Researcher: The target is YmaF from Paenibacillus.

Target sequence: MNPQSLHANRTVEPEGPAHAHEFRIRTAPALGHTHHMLLYTYAVNGTGEDGHIHMFQGHTLMADGSHFHRVTGQTGPAIPLPGGKHYHEASGELDDEPFQPKGGYYTTMLSVPRHVHGYAGRSGPPIGTEPPGW

Starting minibinder: QDYIKRYKKMKKKMKKYLKELKKIAKKGSEEGFNHYLMLLNVYKLIVKEFAEEPTEEIFETFFEIFLEQLKKVKKFLKEYKKNN

Modelled complex:
């Protein structure tokens, strides 16, 4: 398998400016806690009218000084807004493995059972391309 | 190419702040570790994106994200040093 998939839209003739989005999501609760997701998507060349999606991956922030989770996902299609802007929605489930800091790295936190948090939210506006009218 | 030099400087600066944030996190600061995770997410993203497509357009997109994260990290470090 050829691992070019993360940037497929950008390796085709561009249909709009390269940009990314921010997600700020508080996850659904699990085991009495939530996490904050503050993530940026991979870049895509696109506009609010073309239905493009973004991939993303990263980590949540720690909850209760305990652990964090990894996440990989994709957004829904671009949803147009007035003024040539757009946003995306994203939903899914975090990876169920709890991680803790260890040395200069991180490792599974064995004292916390594996568990899943759902998430749902919308992105901010495009980042990396100046809007029309600059 | 000027944007390649700017990319290398950006990467070096993120690594410097990641090292500092990691030290704070090792002292038990949850807020410090959360800033470490945020900047680490951005660092991994930028490095991966630029490795896949080392163009000026990709650099400029993620330079904007870098500046925003740097502002947040600098604000945290200032408050942390004031209180510790």
């Amino acid at each position: 398998m050829n691992p070019q998939s993360l940037h497929a839209n950008r390796t085709v003739e561009p249909e709009g400016p390269a940009h990314a989005h921010e997600f700020r999501i508080r996850t659904a609760p699990a085991l009495g806690h939530t996490h904050h997701m503050l993530l940026y998507t991979y870049a895509v060349n696109g506009t609010g009218e073309d239905g493009h999606i973004h991939m993303f991956q990263g980590h949540t922030l720690m909850a209760d000084g305990s652990h964090f989770h990894r996440v990989t996902g994709q957004t829904g299609p671009a949803i147009p807004l007035p003024g040539g802007k757009h946003y995306h929605e994203a939903s899914g489930e975090l990876d169920d493995e709890p991680f803790q800091p260890k040395g200069g790295y991180y490792t599974t936190m064995l004292s916390v059972p594996r568990h899943v948090h759902g998430y749902a939210g919308r992105s901010g506006p495009p980042i990396g391309t100046e809007p029309p009218g600059w | 190419q000027d944007y390649i030099k700017r990319y290398k400087k950006m990467k070096k600066k993120m690594k410097k702040y990641l090292k500092e944030l990691k030290k704070i996190a090792k002292k038990g600061s949850e807020e410090g570790f959360n800033h470490y995770l945020m900047l680490l997410n951005v660092y991994k993203l930028i490095v991966k994106e630029f490795a896949e497509e080392p163009t000026e357009e990709i650099f400029e997109t993620f330079f904007e994200i870098f500046l925003e994260q740097l502002k947040k990290v600098k604000k945290f470090l200032k408050e942390y040093k004031k209180n510790n």

Modeller: Every outcome here is a prediction from computed models of the two proteins together, and none is a measurement.

Researcher: What does N34Q/L37V do in the binder's second helix?

Modeller: It is predicted to be very harmful. Originally, N34 hydrogen-bonds to the backbone of target M62 and touches L61, while L37 rests against target L61 and F68. The variant has no reliable placement. Longer glutamine may misplace the bond, and smaller valine may leave a gap, but their effects can't be separated.

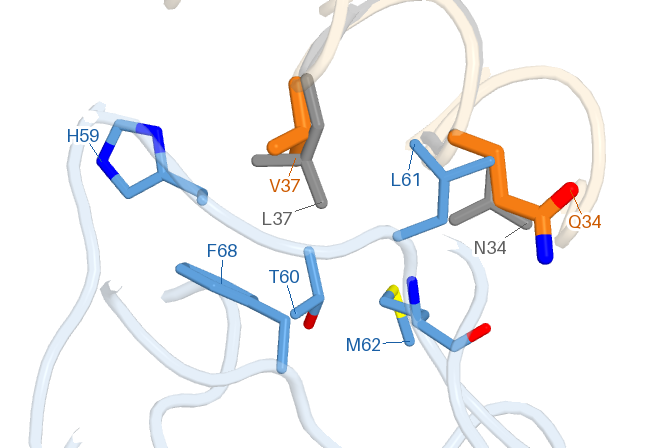
N34Q/L37V overlaid on the baseline pose near target L61, M62 and F68, with old side chains gray, new ones orange and target residues blue. These views use one predicted model apiece and draw its polar contacts as dashes; the text follows the consensus of the predictions, so the two can differ.

Researcher: And F33L/I58E, in the second and third helices?

Modeller: Predicted binding is reduced, and the pose becomes uncertain. The binder's F33 lies against target M62, F68 and P101, a nonpolar patch that leucine may cover less fully. Binder I58 only grazes target A18 and A43, neither of which offers glutamate a countercharge.

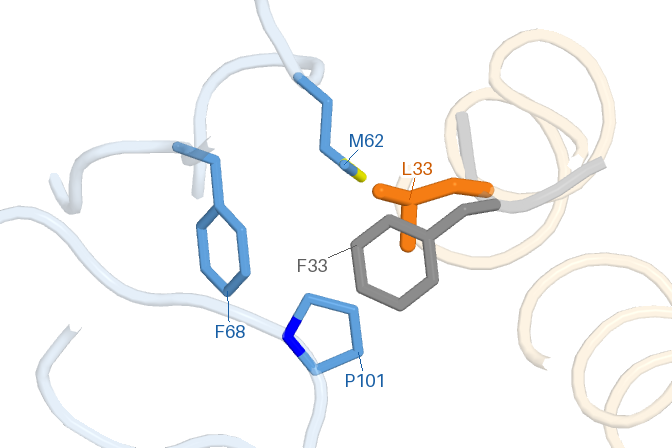
F33L overlaid on the baseline pose beside target M62, F68 and P101.

Researcher: How does K48I/T61K fare?

Modeller: The pair is computed to be unfavorable. In the baseline, K48 leans on target Y42, and T61 hydrogen-bonds to the backbone of target A18 while touching H19 and G128. A long, charged lysine may fit poorly at 61, though without a dependable model of the complex that is conjecture.

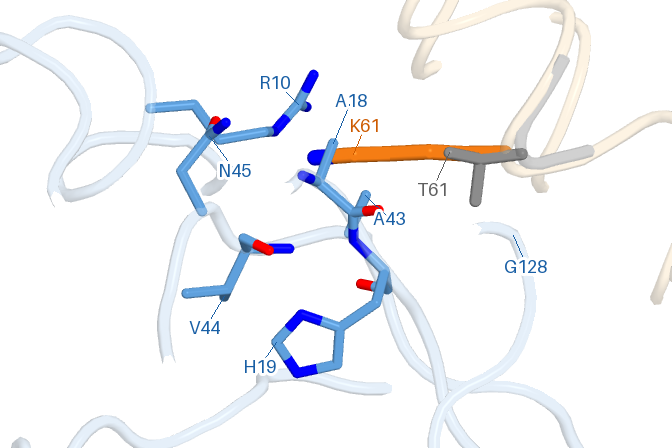
T61K overlaid on the baseline pose near target A18, H19 and G128.

Researcher: What about replacing two glutamates, with E49F/E57L?

Modeller: This variant is predicted to bind more weakly, with no clear docking arrangement. Binder E49 touches target Y42 and bonds to the backbone of A43, while E57 bonds to target N45 and the backbone of A18. Neither new side chain can form such hydrogen bonds, which may explain the decline.

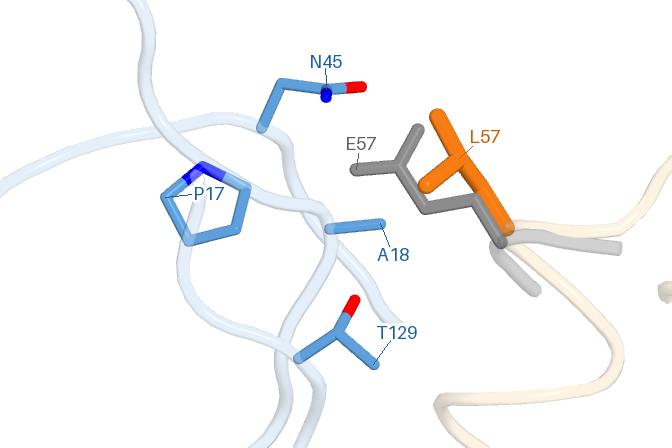
E57L beside target P17, A18 and N45.

Researcher: What happens with L45M/K72L?

Modeller: Predicted binding is reduced, and the binder's position is in doubt. Its L45 normally sits against target Y40 and Y42, and its K72 forms a salt bridge with target E22, although near the like-charged R24. Either the more flexible methionine or the lost charge could be responsible.

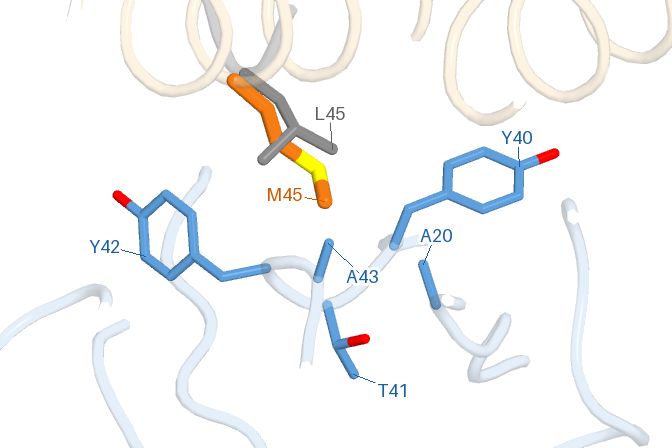
L45M overlaid on the baseline pose near target Y40 and Y42.

Researcher: What does I58A do alone?

Modeller: It is predicted to be harmful, and no trustworthy pose emerges. The isoleucine's light contact with target A18 and A43 hardly explains that. Its bulk may help support the binder's own helices.

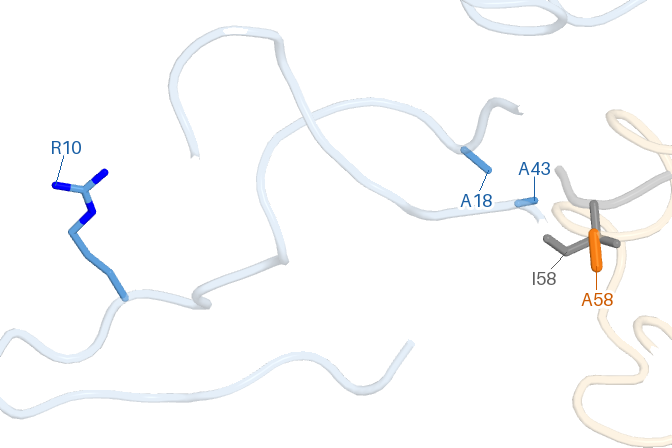
I58A near target R10, A18 and A43.

Researcher: And T61V, in the third helix?

Modeller: Predicted binding is greatly improved, and this becomes the baseline. Valine gives up threonine's hydrogen bond to the backbone of target A18, but nestles against A18, H19 and G128. The two side chains have similar shapes, with a methyl replacing a hydroxyl, so this spot apparently prefers a compact nonpolar group.

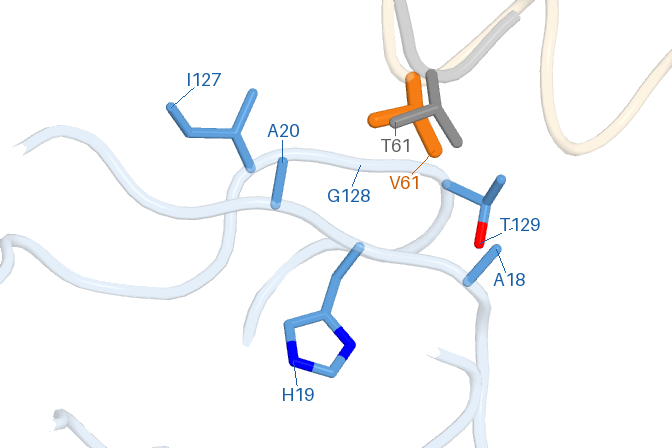
T61V among target A18, H19, A20 and G128.

Researcher: How about M38L, in the second helix?

Modeller: That is computed to be favorable and is carried forward. In the baseline, methionine only brushes the target's L38 and L61, whereas leucine makes firm contact with both. Its branched shape probably fits them better. Elsewhere, binder K26 gains contact with target G104, and binder N41 loses its bond to the backbone of target H59.

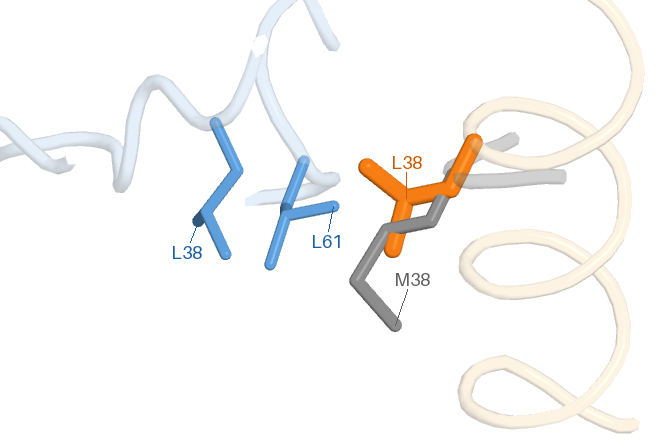
The binder's M38L change beside target L38 and L61.

Researcher: What comes of K44Y/V61G?

Modeller: The variant is predicted to bind much more weakly, and its placement is unresolved. Binder K44 has no consistent target contact to lose. Glycine, however, removes the side chain that meets target A18, H19 and G128, and tends to destabilize helices. That makes it the likelier cause, though the tyrosine may contribute.

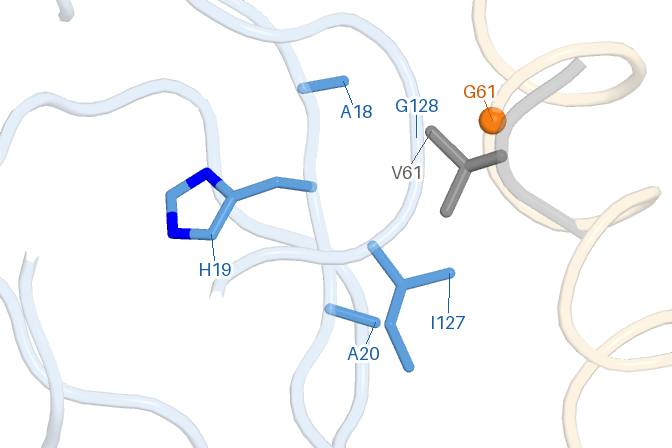
V61G overlaid on the baseline pose near target A18, H19 and G128.

Researcher: And E30V, in the second helix?

Modeller: It is computed to be strongly unfavorable. Glutamate touches target M62 and G65 and hydrogen-bonds to the G65 backbone. Valine retains only the touch on G65, and binder K26 loses contact with target G104. This target loop seems to need a polar group with enough reach.

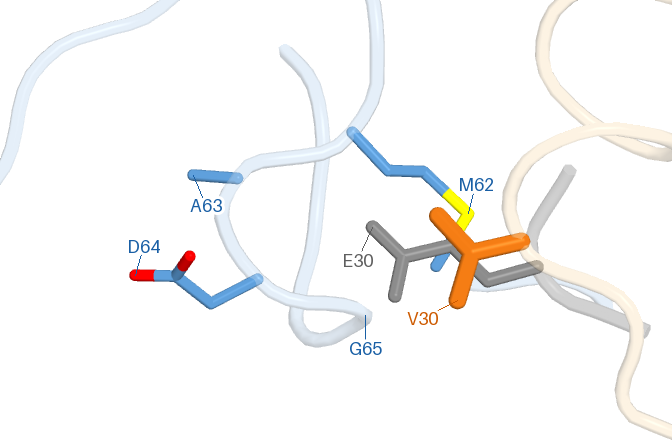
E30V beside the target loop from M62 to G65.

Researcher: What does E49L do?

Modeller: Predicted binding is sharply reduced. Glutamate lies against target Y42 and bonds to the backbone of A43, while leucine makes no lasting target contact. Binder F62 picks up contact with target Y42, but binder K26 loses target G104. The missing hydrogen bond is a plausible cause, consistent with E49F/E57L.

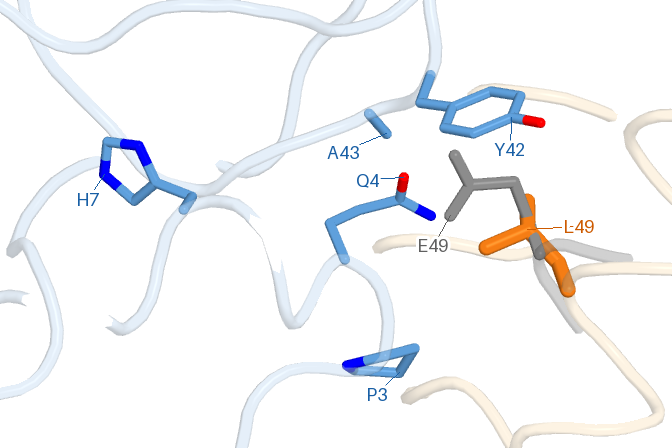
E49L near target Y42 and A43.

Researcher: What about reversing a charge with E64K?

Modeller: The reversal is predicted to be helpful, and it joins the baseline. Lysine preserves the contact with target I127 and the bond to the G128 backbone, and adds a salt bridge with target E130. Offering that acidic neighbor an opposite charge probably accounts for the gain.

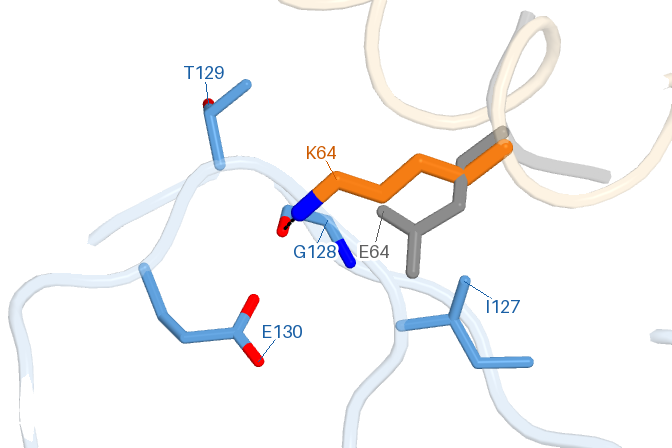
E64K beside target I127, G128 and E130.

Researcher: How does F33I/N34Y turn out?

Modeller: Predicted binding is greatly reduced. Of phenylalanine's target partners M62, F68 and P101, isoleucine keeps only M62. Tyrosine touches target L38 and L61 but lacks asparagine's bond to the M62 backbone. Binder E30 also loses its hold on target G65. New backbone bonds, from binder K22 to target G103 and binder N41 to target L38, apparently don't compensate. Either change could be the main cause.

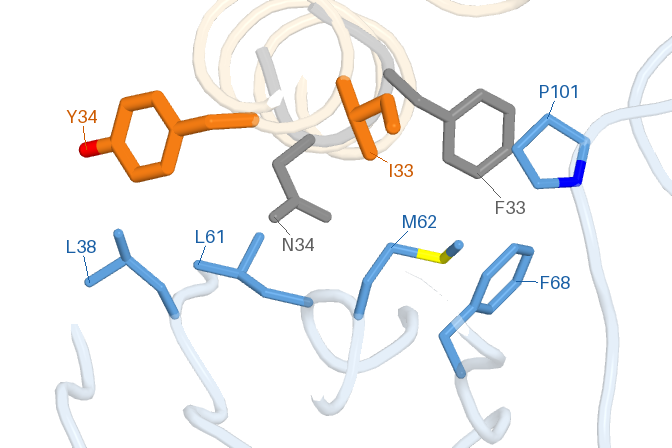
F33I/N34Y among target L38, L61, M62, F68 and P101.

Researcher: And K44D/F62Y?

Modeller: This variant is predicted to bind more tightly and becomes the baseline. Binder position 44 only skims target H59 as either residue. Tyrosine keeps phenylalanine's contact with target A43 and adds a hydrogen bond to its backbone. Binder I58 settles against target A18 and V44, and binder V61 reaches A43. Meanwhile, binder E49 loses its bond to A43, and binder I65 loses contact with target I127. The new hydroxyl may take over E49's role, but its effect isn't isolated from the aspartate's.

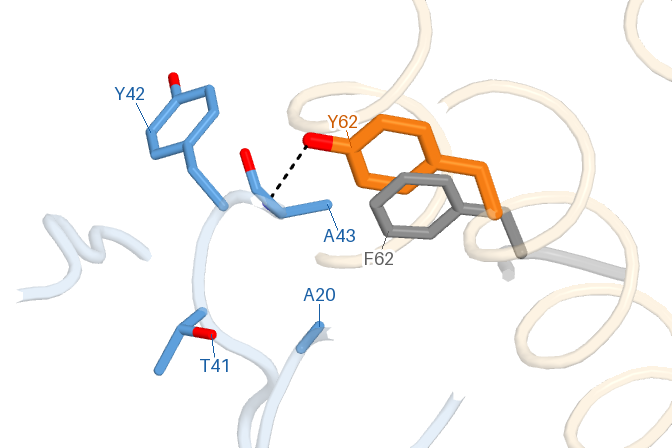
F62Y near target A20, Y42 and A43.

Researcher: What does L37F do?

Modeller: It is predicted to be very harmful. Phenylalanine touches target H59 and F68, just as leucine does in the baseline, while binder N41 loses contact with target G58. The ring may be too bulky and nudge the helix away, though the contacts explain little of so large an effect.

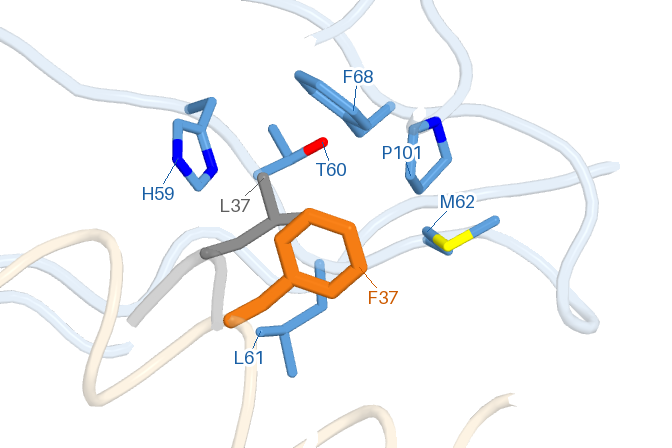
L37F near target H59, L61 and F68.

Researcher: What about K22Q/Q69E, in the first and third helices?

Modeller: Together they are computed to be favorable, so both are kept. Glutamine at binder position 22 maintains contact with target G104 and adds a backbone hydrogen bond that lysine lacks in the baseline. Glutamate at 69 still touches and bonds to target Y40, though it brings a like charge near target E22. The G104 bond could explain the gain, but neither change appears alone.

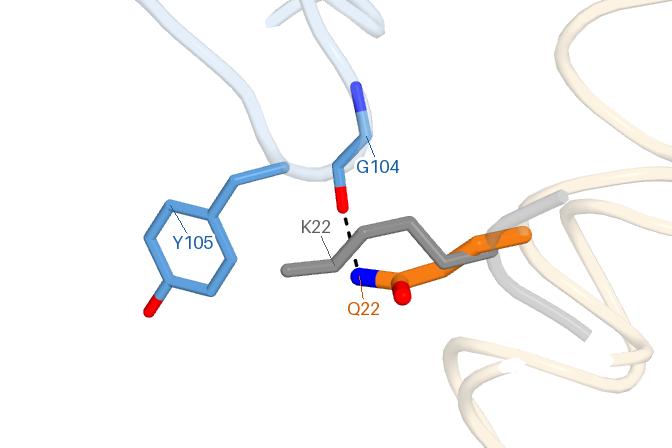
K22Q beside target G104 and Y105.

Researcher: And K48M?

Modeller: Predicted binding is essentially unchanged, so the baseline keeps lysine. Methionine retains the contact with target Y42 and adds one with target L6. The position seems to accept a long, flexible side chain with or without charge.

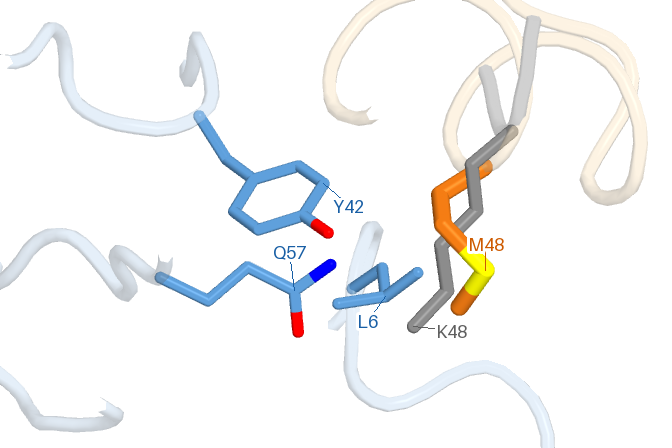
K48M near target L6, Y42 and Q57.

Researcher: How does L40Y/I65W fare?

Modeller: It is computed to be highly unfavorable. Binder position 40 touches target H59 before and after. Tryptophan keeps isoleucine's contact with target Y40 and also reaches I127, but binder I58 loses contact with target A18. The larger rings may crowd the interface, although the contacts don't establish that.

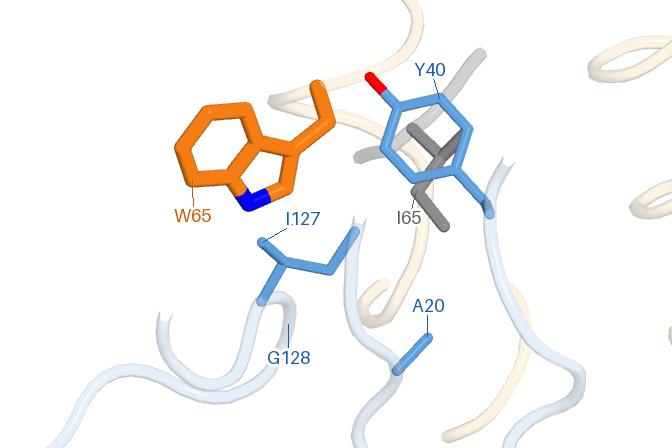
I65W among target A20, Y40, I127 and G128.

Researcher: Which design comes out best overall?

Modeller: The one carrying K22Q/M38L/K44D/T61V/F62Y/E64K/Q69E, which is predicted to bind much more tightly than the start and has a confidently modelled interface.

Final sequence: QDYIKRYKKMKKKMKKYLKELQKIAKKGSEEGFNHYLLLLNVYDLIVKEFAEEPTEEIFEVYFKIFLEELKKVKKFLKEYKKNN

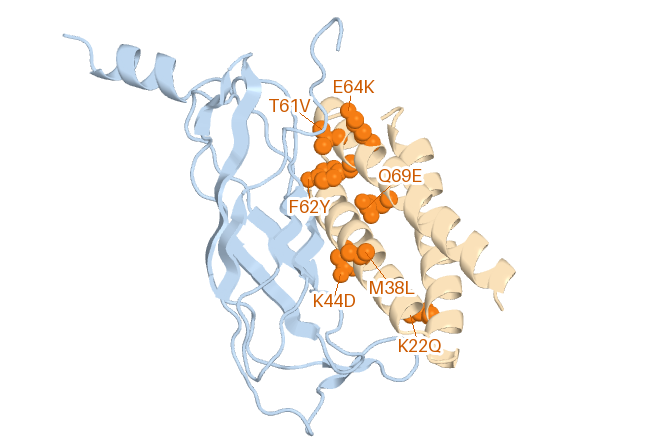
The whole final complex, with the target pale blue, the binder pale orange and side chains that differ from the start as orange spheres.

Researcher: So what does this target want from a binder?

Modeller: The predictions favor closely fitted nonpolar side chains. On the binder's second helix, F33 covers target M62, F68 and P101, L37 meets H59 and F68, L38 meets the target's L38 and L61, and L45 lies along Y40 and Y42. On the third, compact V61 against target A18, H19 and A43 gives the clearest single gain, with I58 beside it.

They also favor polar groups that reach the target's backbone: binder Q22 to G104, E30 to G65, N34 to M62, N41 to H59, E57 to A18 and Y62 to A43. Of these, only E30 is tested alone, and N41 is never varied. Lysine is preferred to glutamate at binder position 64, although its salt bridge to target E130 doesn't persist in the final model. Likewise, E49 matters before Y62 arrives but has no steady target contact at the end.

The predictions argue against valine at binder position 30, leucine at 49, phenylalanine at 37 and alanine at 58. Paired changes also caution against shrinking 33, putting glycine or lysine at 61, and enlarging 40 and 65 together.